An antibody Fv against a blue copper domain

A lone cysteine, the only one in the target, sat at the head of a loop rich in histidine and methionine. That loop belonged to a bacterial blue (type 1) copper domain-containing protein, and it lay within the site we will follow today. Every structure and every change in binding described here was predicted, and none was measured.

The target sequence was: MTVRAGTTVTWTNHDEEPHTVAASDGSFHSPGMGTGATFSHLFPATGTFDYVCSIHPMMHGTVVVTS

The starting antibody Fv was: VH: EVQLVQSGPEVKKPGASIKVSCRASGYTFTKHGITWVRQAPGQGLEWMGWINLRFGIANSAQKFQGRVTMTTDTSTSTAYMEVRSLRSDDTAVYYCAREYWGSGSDDNREYWGQGTLVTVSS VL: DIVMTQSPLSLPVTLGQPASISCRSSRGLKKFFENIGLNWFQQRPGQSPRRLIHNVSSRASGVPDRFSGSGSRTDFTLKISRVEAEDVGVYYCMQSRYKSPTFGQGTKVEIK

Computed backbone of the complex, before any changes:
Amino acid sequence: MTVRAGTTVTWTNHDEEPHTVAASDGSFHSPGMGTGATFSHLFPATGTFDYVCSIHPMMHGTVVVTS
Amino acid sequence: EVQLVQSGPEVKKPGASIKVSCRASGYTFTKHGITWVRQAPGQGLEWMGWINLRFGIANSAQKFQGRVTMTTDTSTSTAYMEVRSLRSDDTAVYYCAREYWGSGSDDNREYWGQGTLVTVSS
Amino acid sequence: DIVMTQSPLSLPVTLGQPASISCRSSRGLKKFFENIGLNWFQQRPGQSPRRLIHNVSSRASGVPDRFSGSGSRTDFTLKISRVEAEDVGVYYCMQSRYKSPTFGQGTKVEIK
């Protein structure tokens, strides 16, 4: 997904399984997220930020932050 | 250049174990996960499991749980798949693959080993 | 386990013509992490598999733009806009959205 710098991104777990949201560079890491849990992260600077579920890391995504 | 080189073909009897190796080169081994897929002769692909080296997590398909162990040796950049209590229907080509994404990696390409034929017969 | 059903299972095609392969999942693949987890693989005769597409429509590195993917929830499609001789092989969809990723049965593409 692509957002502008200063955007807050929110993840919500709609699955029955628990998940996490963990940045590949270590800059953010959610606690364990049960069904309905949310996690938010503010992206202040431009860049490309890969993230995974540390429990199911075939699940991954990318936030592209633009100016 | 990224390469995954697998161990050679093997013939096993029912009840034995097999340990297939997958030696990786050309990248930082711990940045990408390794997926294992098999293909019985004349059949389709079957996902067996994966191992994530960054988080130290391994998962296998439910049908293999209890029989399959996936490990790695980072000093040799080698992944292993052990299948225990072999049966004739475990006869297949076993593939390893480096997942296309990796933690902190700029190289978003998937690479496959050449496959390892394991024949289980009495 | 989620069953992935491909059709057709055998697809004879004419060079230069389009081809289309359908994949249906037994469970809707809901988006998470901006990802639906629907993938397409190609296996040429005598070769290891190769990923063509991930996340429904994203082409893997080095995959020609004549390959495209589309679909949502339970219904997905791989299209080849103009079939070339090198496109002969077996094509598999795979869901990786839920635990225990599963492949479809495969679609054998041949030049007629």
């Amino acid at each position: 997904m692509t957002v502008r710098a200063g955007t807050t991104v929110t993840w919500t777990n709609h699955d029955e399984e628990p998940h996490t949201v963990a940045a590949s560079d270590g800059s953010f890491h959610s606690p364990g997220m049960g069904t309905g849990a949310t996690f938010s992260h503010l992206f202040p600077a431009t860049g490309t930020f890969d993230y995974v579920c540390s429990i199911h890391p075939m699940m991954h995504g990318t936030v592209v932050v633009t100016s | 250049e990224v390469q995954l080189v697998q161990s050679g073909p093997e013939v096993k009897k029912p009840g034995a174990s097999i340990k297939v190796s997958c030696r990786a080169s050309g990248y930082t081994f711990t940045k990408h996960g390794i997926t294992w897929v098999r293909q019985a002769p004349g059949q389709g692909l079957e996902w067996m499991g994966w191992i994530n080296l960054r988080f130290g997590i391994a998962n296998s398909a439910q049908k293999f749980q209890g029989r399959v162990t996936m490990t790695t040796d980072t000093s040799t950049s080698t992944a292993y798949m052990e299948v225990r209590s072999l049966r004739s229907d475990d006869t297949a080509v076993y593939y390893c693959a480096r997942e296309y994404w990796g933690s902190g990696s700029d190289d978003n390409r998937e690479y496959w080993g050449q496959g390892t034929l394991v024949t289980v017969s009495s | 386990d989620i069953v992935m059903t491909q059709s057709p299972l055998s697809l004879p095609v004419t060079l230069g013509q389009p081809a289309s392969i359908s994949c249906r999942s037994s469970r809707g693949l809901k988006k998470f992490f901006e990802n639906i987890g629907l993938n397409w693989f190609q296996q040429r005769p005598g070769q290891s598999p190769r990923r063509l597409i991930h996340n429904v429509s994203s082409r893997a590195s080095g995959v020609p733009d004549r390959f495209s993917g589309s679909g949502s929830r339970t219904d997905f499609t791989l299209k080849i806009s103009r079939v070339e001789a090198e496109d002969v092989g077996v094509y598999y969809c795979m869901q990786s959205r839920y635990k225990s990723p599963t492949f479809g049965q495969g679609t054998k593409v041949e030049i007629k």

Numbering runs sequentially along each chain, without an antibody scheme. Binder residues carry VH or VL, and residues without a prefix are the target's.

At the start, VH Trp50 lay against His56, Pro57 and Met58, while VH Phe55 covered Val52 and Ser54. VL Phe33 rested among largely nonpolar residues around Cys53, and VL Arg97 formed a salt bridge with Asp15. A script chose the substitutions, and each trial was built on the running best.

In trial 1, the binder was altered by VH I57Y/S103V, and its predicted grip stayed about the same. In CDR-H2, the tyrosine kept the isoleucine's contact with Ile55 and also reached Ser54. In CDR-H3, the valine settled against Ser24, which the serine had only grazed. VH Tyr100 lost its packing against His60, perhaps offsetting these gains. Neither substitution was kept.

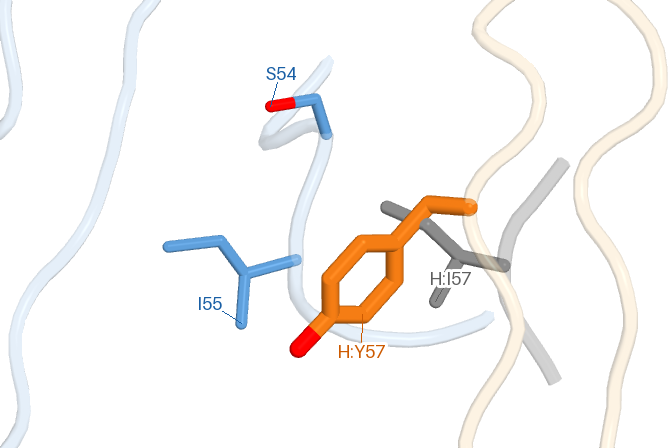
VH I57Y near Ser54 and Ile55, with the old side chain gray, the new one orange and target residues blue. These views use one predicted model apiece and draw its polar contacts as dashes; the text follows the consensus of the predictions, so the two can differ.

Versus the running best, VL F33M in trial 2 was predicted to bind about equally well. This CDR-L1 methionine retained Val21, Tyr51, Val52, Cys53 and Met59 but gave up Trp11 and His60. A flexible nonpolar chain apparently served this patch as well as a ring. The starting design stayed.

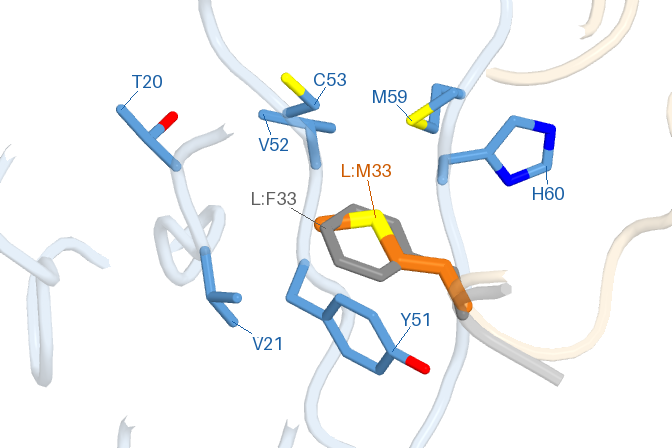
VL F33M with Val21, Tyr51, Val52, Cys53 and Met59.

Trial 3's variant, VH F55V with VL R97W/P101K, showed greatly reduced predicted binding. No reliable pose emerged, so only the old contacts can guide us. It shrank the side chain covering Val52 and Ser54, removed the charge paired with Asp15, and put a lysine where proline had met Met58. Any of these could have hurt, and all were discarded.

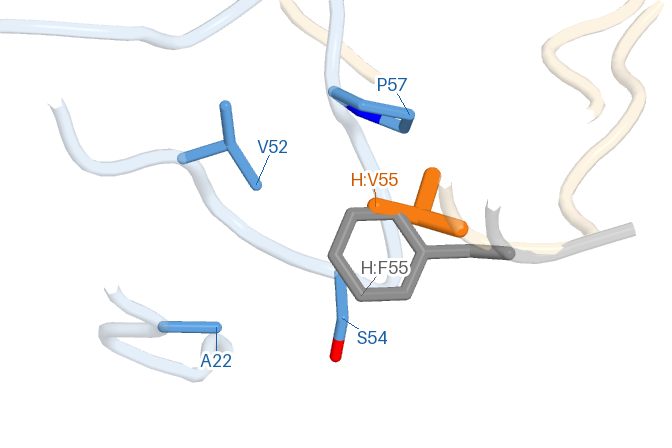
VH F55V laid onto the earlier design's pose, near Ala22, Val52, Ser54 and Pro57.

Trial 4 combined VH I57Y/N59M with VL F33M, and the modelled grip tightened. VH Tyr57 stayed on Ile55, and VL Met33 sat as it had in trial 2. VH Met59 lay against Pro57, a suitably nonpolar partner, whereas the asparagine had only brushed Ile55. Hydrogen bonds appeared from VH Glu99 to the Met58 backbone and from the VL Lys99 backbone to Glu17. N59M was the new ingredient but was never tested alone, so the credit belonged to the combination. All three were carried forward.

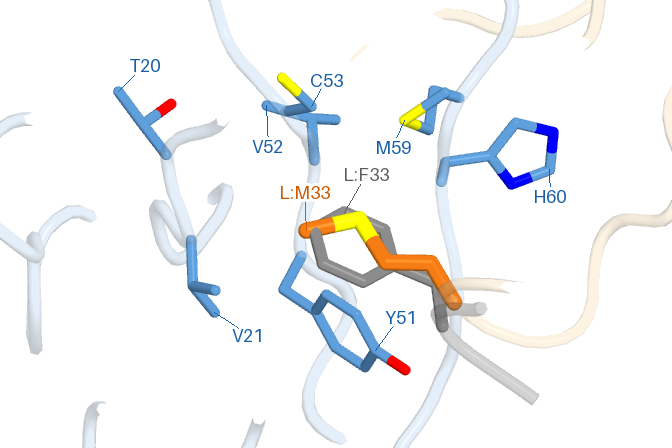
VL F33M beside Tyr51, Val52, Cys53 and Met59.

Against this new running best, VL N35M/K99I in trial 5 was expected to bind worse. In CDR-L1, the asparagine's hydrogen bond to the His60 backbone gave way to simple packing. In CDR-L3, the isoleucine met His56, but the backbone bond to Glu17 disappeared. Trading polar links for nonpolar contact seemed unhelpful here, even with a new salt bridge from VL Arg27 to Glu17.

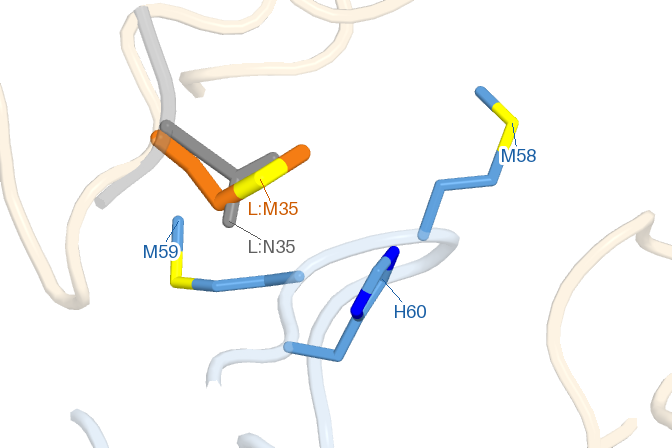
VL N35M near Met58, Met59 and His60.

The variant in trial 6, VH W50S/Y100N with VL F32S, showed a large fall in computed binding. Three aromatic side chains became small and polar. VH Ser50 no longer covered Ile55, His56 and Pro57, and VH Asn100 lost the tyrosine's hold on Met58 and its bond to His60. VL Ser32 left His19 and Met59 for hydrogen bonds with the His14 backbone and Asp15. The pose shifted, and the new bonds probably could not repay so much lost packing.

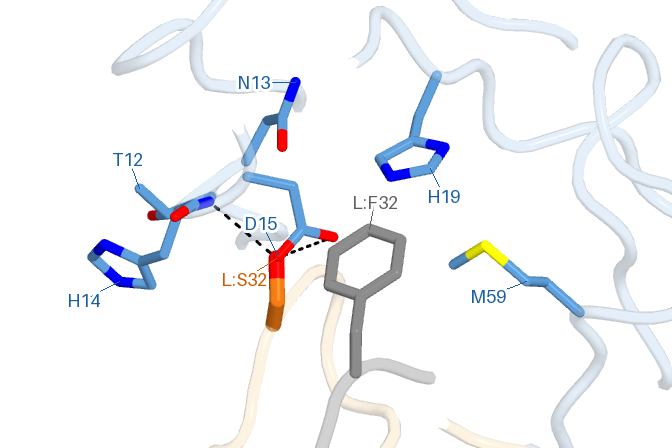
VL F32S with His14, Asp15, His19 and Met59.

Trial 7 changed the binder by VH S103R alone, and its predicted grip loosened. The arginine kept the serine's contact with Ser24 and added a hydrogen bond to that residue's backbone. The contacts did not explain the loss, and the serine stayed.

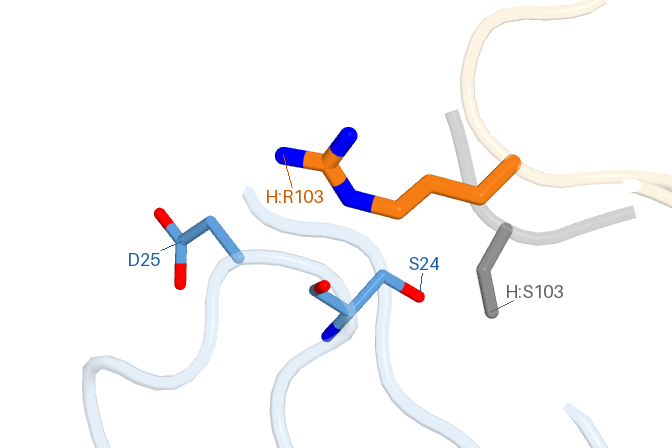
VH S103R beside Ser24 and Asp25.

Relative to the running best, VH F55M with VL Y98T, in trial 8, was predicted to bind far worse. The phenylalanine had spanned Ala22, Val52 and Ser54, but methionine reached only Ser54. The threonine lost the tyrosine's faint contact with Asp15 and Glu17. VH Met59 also left Pro57, and VH Arg54 and VH Glu99 lost their bonds to the target's backbone. A broad ring may have suited VH position 55, though the paired substitution left that uncertain.

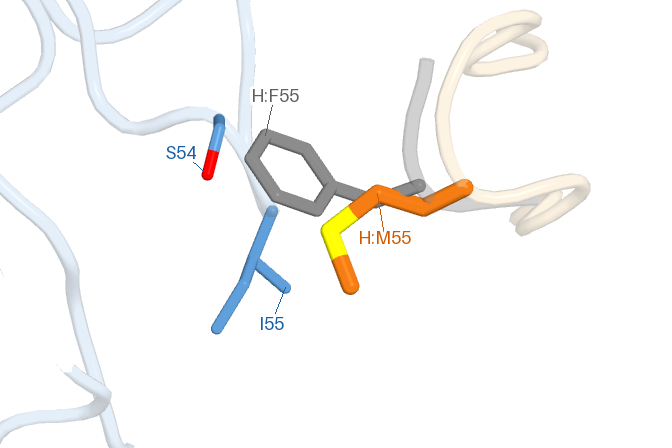
VH F55M near Ser54 and Ile55, with the old binder laid onto the new pose.

The VH Y57L variant of trial 9 showed reduced binding in the prediction. Tyrosine had rested on Ile55, while leucine found no lasting partner. The bond from VH Glu99 to Met58 went too, as did the contact of VL Pro101 with Pro57. Being nonpolar was apparently not enough here, and the tyrosine's reach or shape may have mattered.

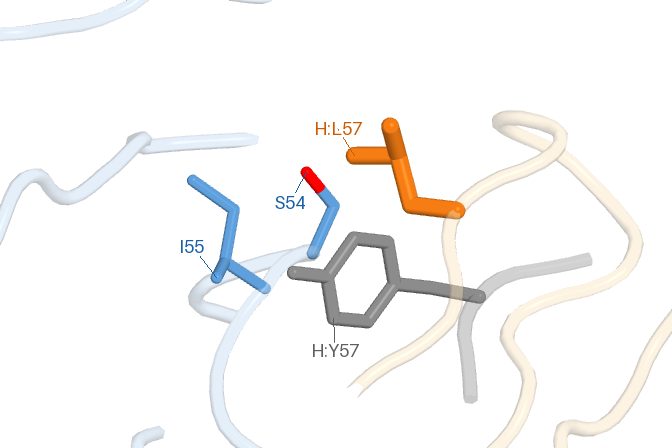
VH Y57L beside Ser54 and Ile55.

With VL Y98K in trial 10, the binder's computed grip loosened. A lysine near the acidic Asp15 and Glu17 might look attractive, but it only skimmed them, as the tyrosine had, and formed no salt bridge. The contacts offered no clear cause, and the tyrosine remained.

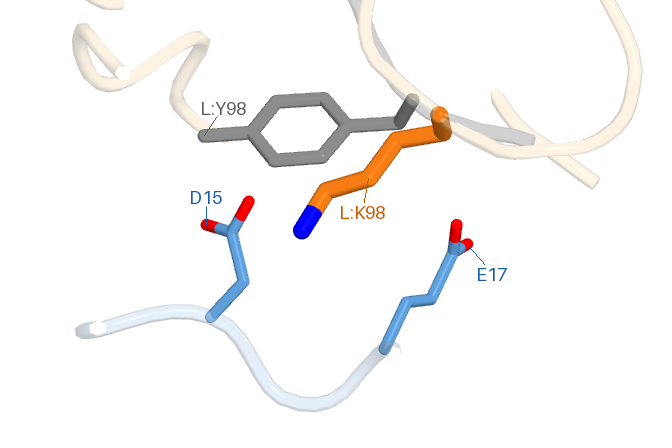
VL Y98K near Asp15 and Glu17.

Compared with the running best, VH Y57I/E99D with VL M33F, in trial 11, was expected to bind worse. Two of these restored starting residues. VL Phe33 regained Trp11 and His60, but VH Ile57 slipped off Ile55. VH Asp99, one carbon shorter than glutamate, lost both the packing and the backbone bond at Met58. VH Trp50 also left Ile55 and His56, so a weaker hold on this loop was a plausible cause.

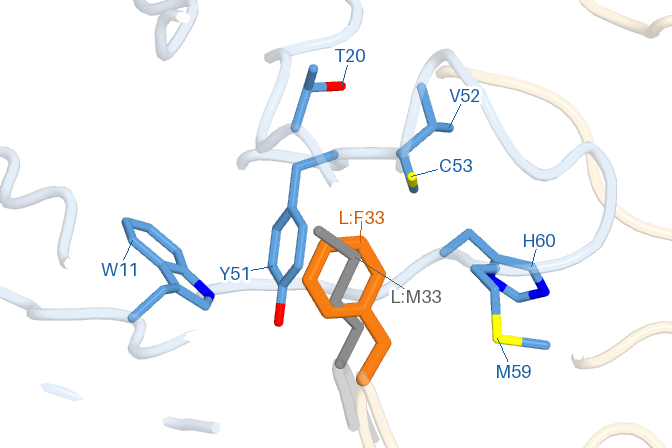
VL M33F with Trp11, Tyr51, Val52, Cys53, Met59 and His60.

Trial 12's VL R97M variant showed sharply reduced predicted binding. Methionine kept a long side chain but had no charge to pair with Asp15, and the complex could not be placed with confidence. Because this substitution came alone, it pointed to the arginine's salt bridge as an anchor. That loss may also have contributed in trial 3.

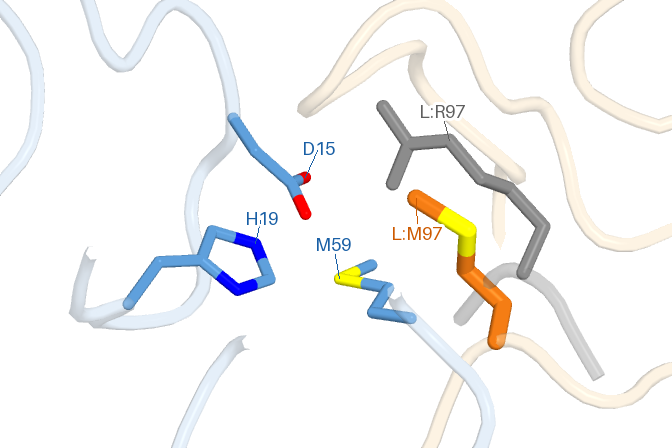
VL R97M near Asp15, His19 and Met59.

In trial 13, the binder was altered by VH S103Y, and its predicted grip tightened. Yet the tyrosine touched Ser24 more lightly than the serine had, and VL Asn35 lost its bond to the His60 backbone. The contacts did not account for the gain. The ring might have helped shape CDR-H3 in a way arginine did not, but that is conjecture. This became the running best.

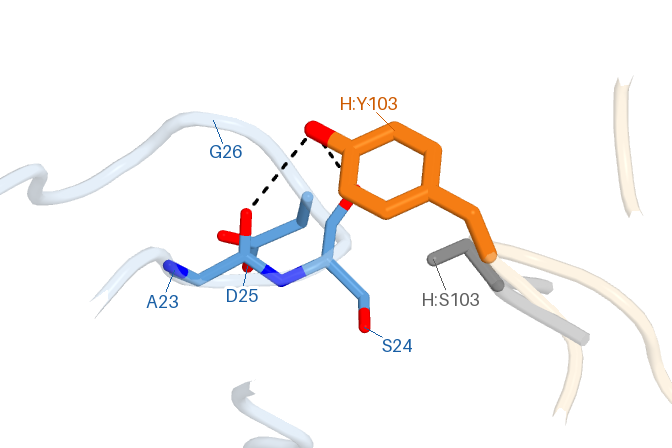
VH S103Y beside Ala23, Ser24, Asp25 and Gly26.

Versus that design, VH G104I with VL Y98L, in trial 14, was computed to bind far worse. The glycine had grazed Ser24 and the tyrosine Asp15 and Glu17, whereas neither replacement held any steady contact. Nearby, VH Glu99 and VH Tyr100 lost their hydrogen bonds, and VH Trp101 left Asp50. Glycine permits backbone shapes that isoleucine resists, so CDR-H3 may have been disturbed, although the two effects could not be separated.

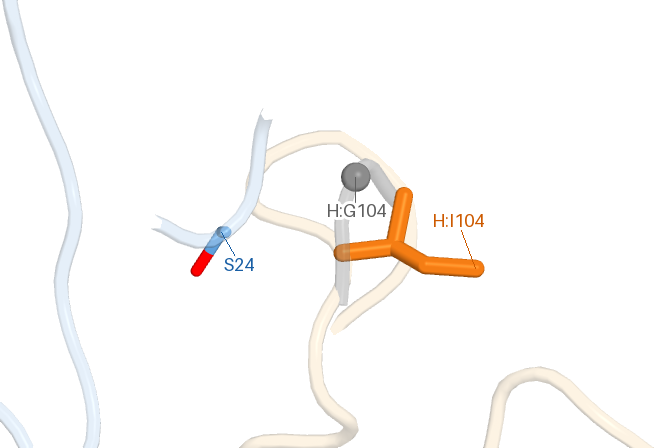
VH G104I near Ser24.

The variant of trial 15, VH F55D/Y103L with VL N35P, showed much weaker predicted binding. It yielded no trustworthy pose. Aspartate put a charge where phenylalanine had covered Ala22, His29, Val52 and Ser54. Leucine replaced the newly adopted tyrosine beside Ser24, and proline restricted the CDR-L1 backbone near Met58 and His60. Each was a plausible liability.

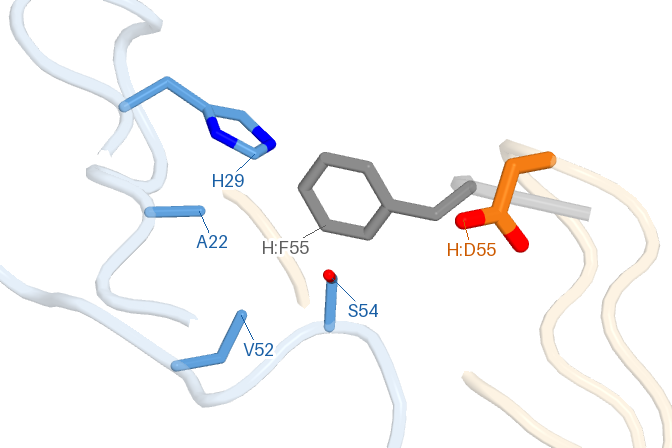
VH F55D laid onto the earlier design's pose, near Ala22, His29, Val52 and Ser54.

Trial 16 introduced VH Y100F with VL E34W, and the modelled grip loosened. Without its hydroxyl, VH Phe100 could not bond to His60, and it lost the packing there too. VL Trp34 abandoned the glutamate's bond to the Met1 backbone and lay against His19, Tyr51, Val52, Cys53, Met59 and His60. VL Met33 had been using much of that patch, so the tryptophan may have rearranged CDR-L1 more than it added useful contact.

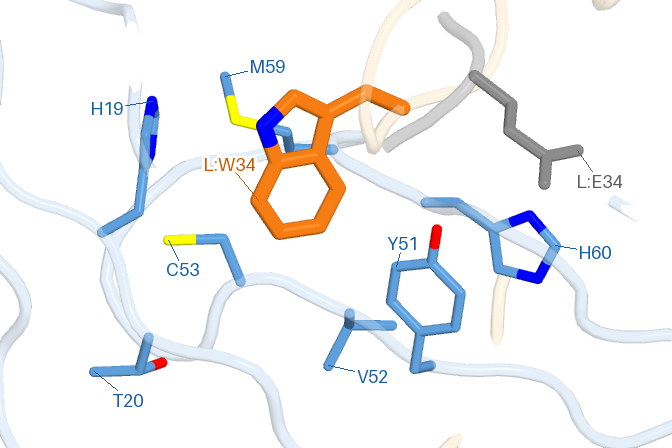
VL E34W with His19, Tyr51, Val52, Cys53, Met59 and His60.

Set against the running best, VH K31R with VL N39S, in trial 17, was predicted to bind better. Neither position, in CDR-H1 or CDR-L1, had steady target contact before or after. Elsewhere, VH Trp101 and the framework residue VL Arg51 gained contact with Met58, and VH Gly104 bonded backbone to backbone with Ser24. VH Phe55 left Val52, and VH Tyr100 lost its bond to His60. The benefit was presumably indirect and could not be assigned to either substitution. Both were kept.

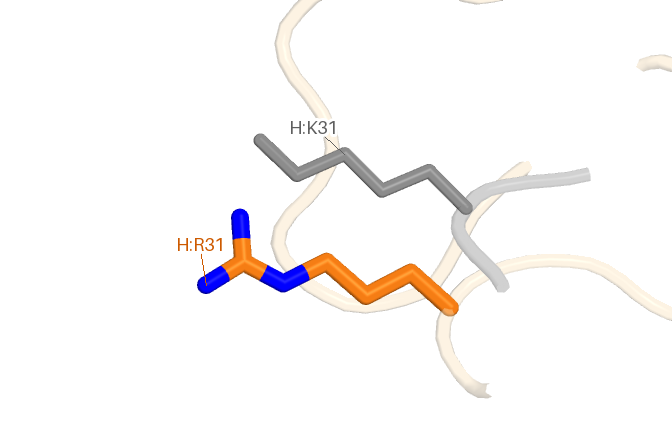
VH K31R, with no target residue close enough to be drawn.

That design was the overall best, with a confidently modelled interface and far better predicted binding than the start. It carried VH K31R/I57Y/N59M/S103Y and VL F33M/N39S.

Its sequence was: VH: EVQLVQSGPEVKKPGASIKVSCRASGYTFTRHGITWVRQAPGQGLEWMGWINLRFGYAMSAQKFQGRVTMTTDTSTSTAYMEVRSLRSDDTAVYYCAREYWGYGSDDNREYWGQGTLVTVSS VL: DIVMTQSPLSLPVTLGQPASISCRSSRGLKKFMENIGLSWFQQRPGQSPRRLIHNVSSRASGVPDRFSGSGSRTDFTLKISRVEAEDVGVYYCMQSRYKSPTFGQGTKVEIK

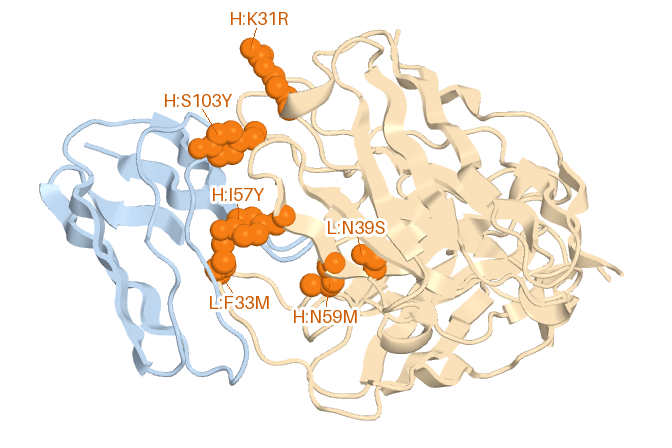
The final complex, with the target pale blue, the binder pale orange and side chains differing from the start as orange spheres.

So what did this target want? The predictions favored broad aromatic and nonpolar cover of the loop from Ser54 to Met59, supplied by VH Trp50, VH Phe55, VH Tyr57, VH Met59, VH Tyr100 and VH Trp101, with VL Phe32 against His19 and Met59. The patch around Cys53 accepted either methionine or phenylalanine at VL position 33. Among polar contacts, the clearest preference was for VL Arg97 opposite Asp15, while VH Glu99 reached the Met58 backbone. Tyrosine was favored at VH position 103 and VL position 98, for reasons the contacts left open.

The predictions argued against removing the charge of VL Arg97, putting leucine at VH position 57, or adding positive charge at VH position 103 or VL position 98. They also discouraged shrinking the interface aromatics or replacing VH Gly104, though that evidence came largely from combined substitutions. And an extra hydrogen bond or a wider patch of contact was, by itself, no promise of better predicted binding.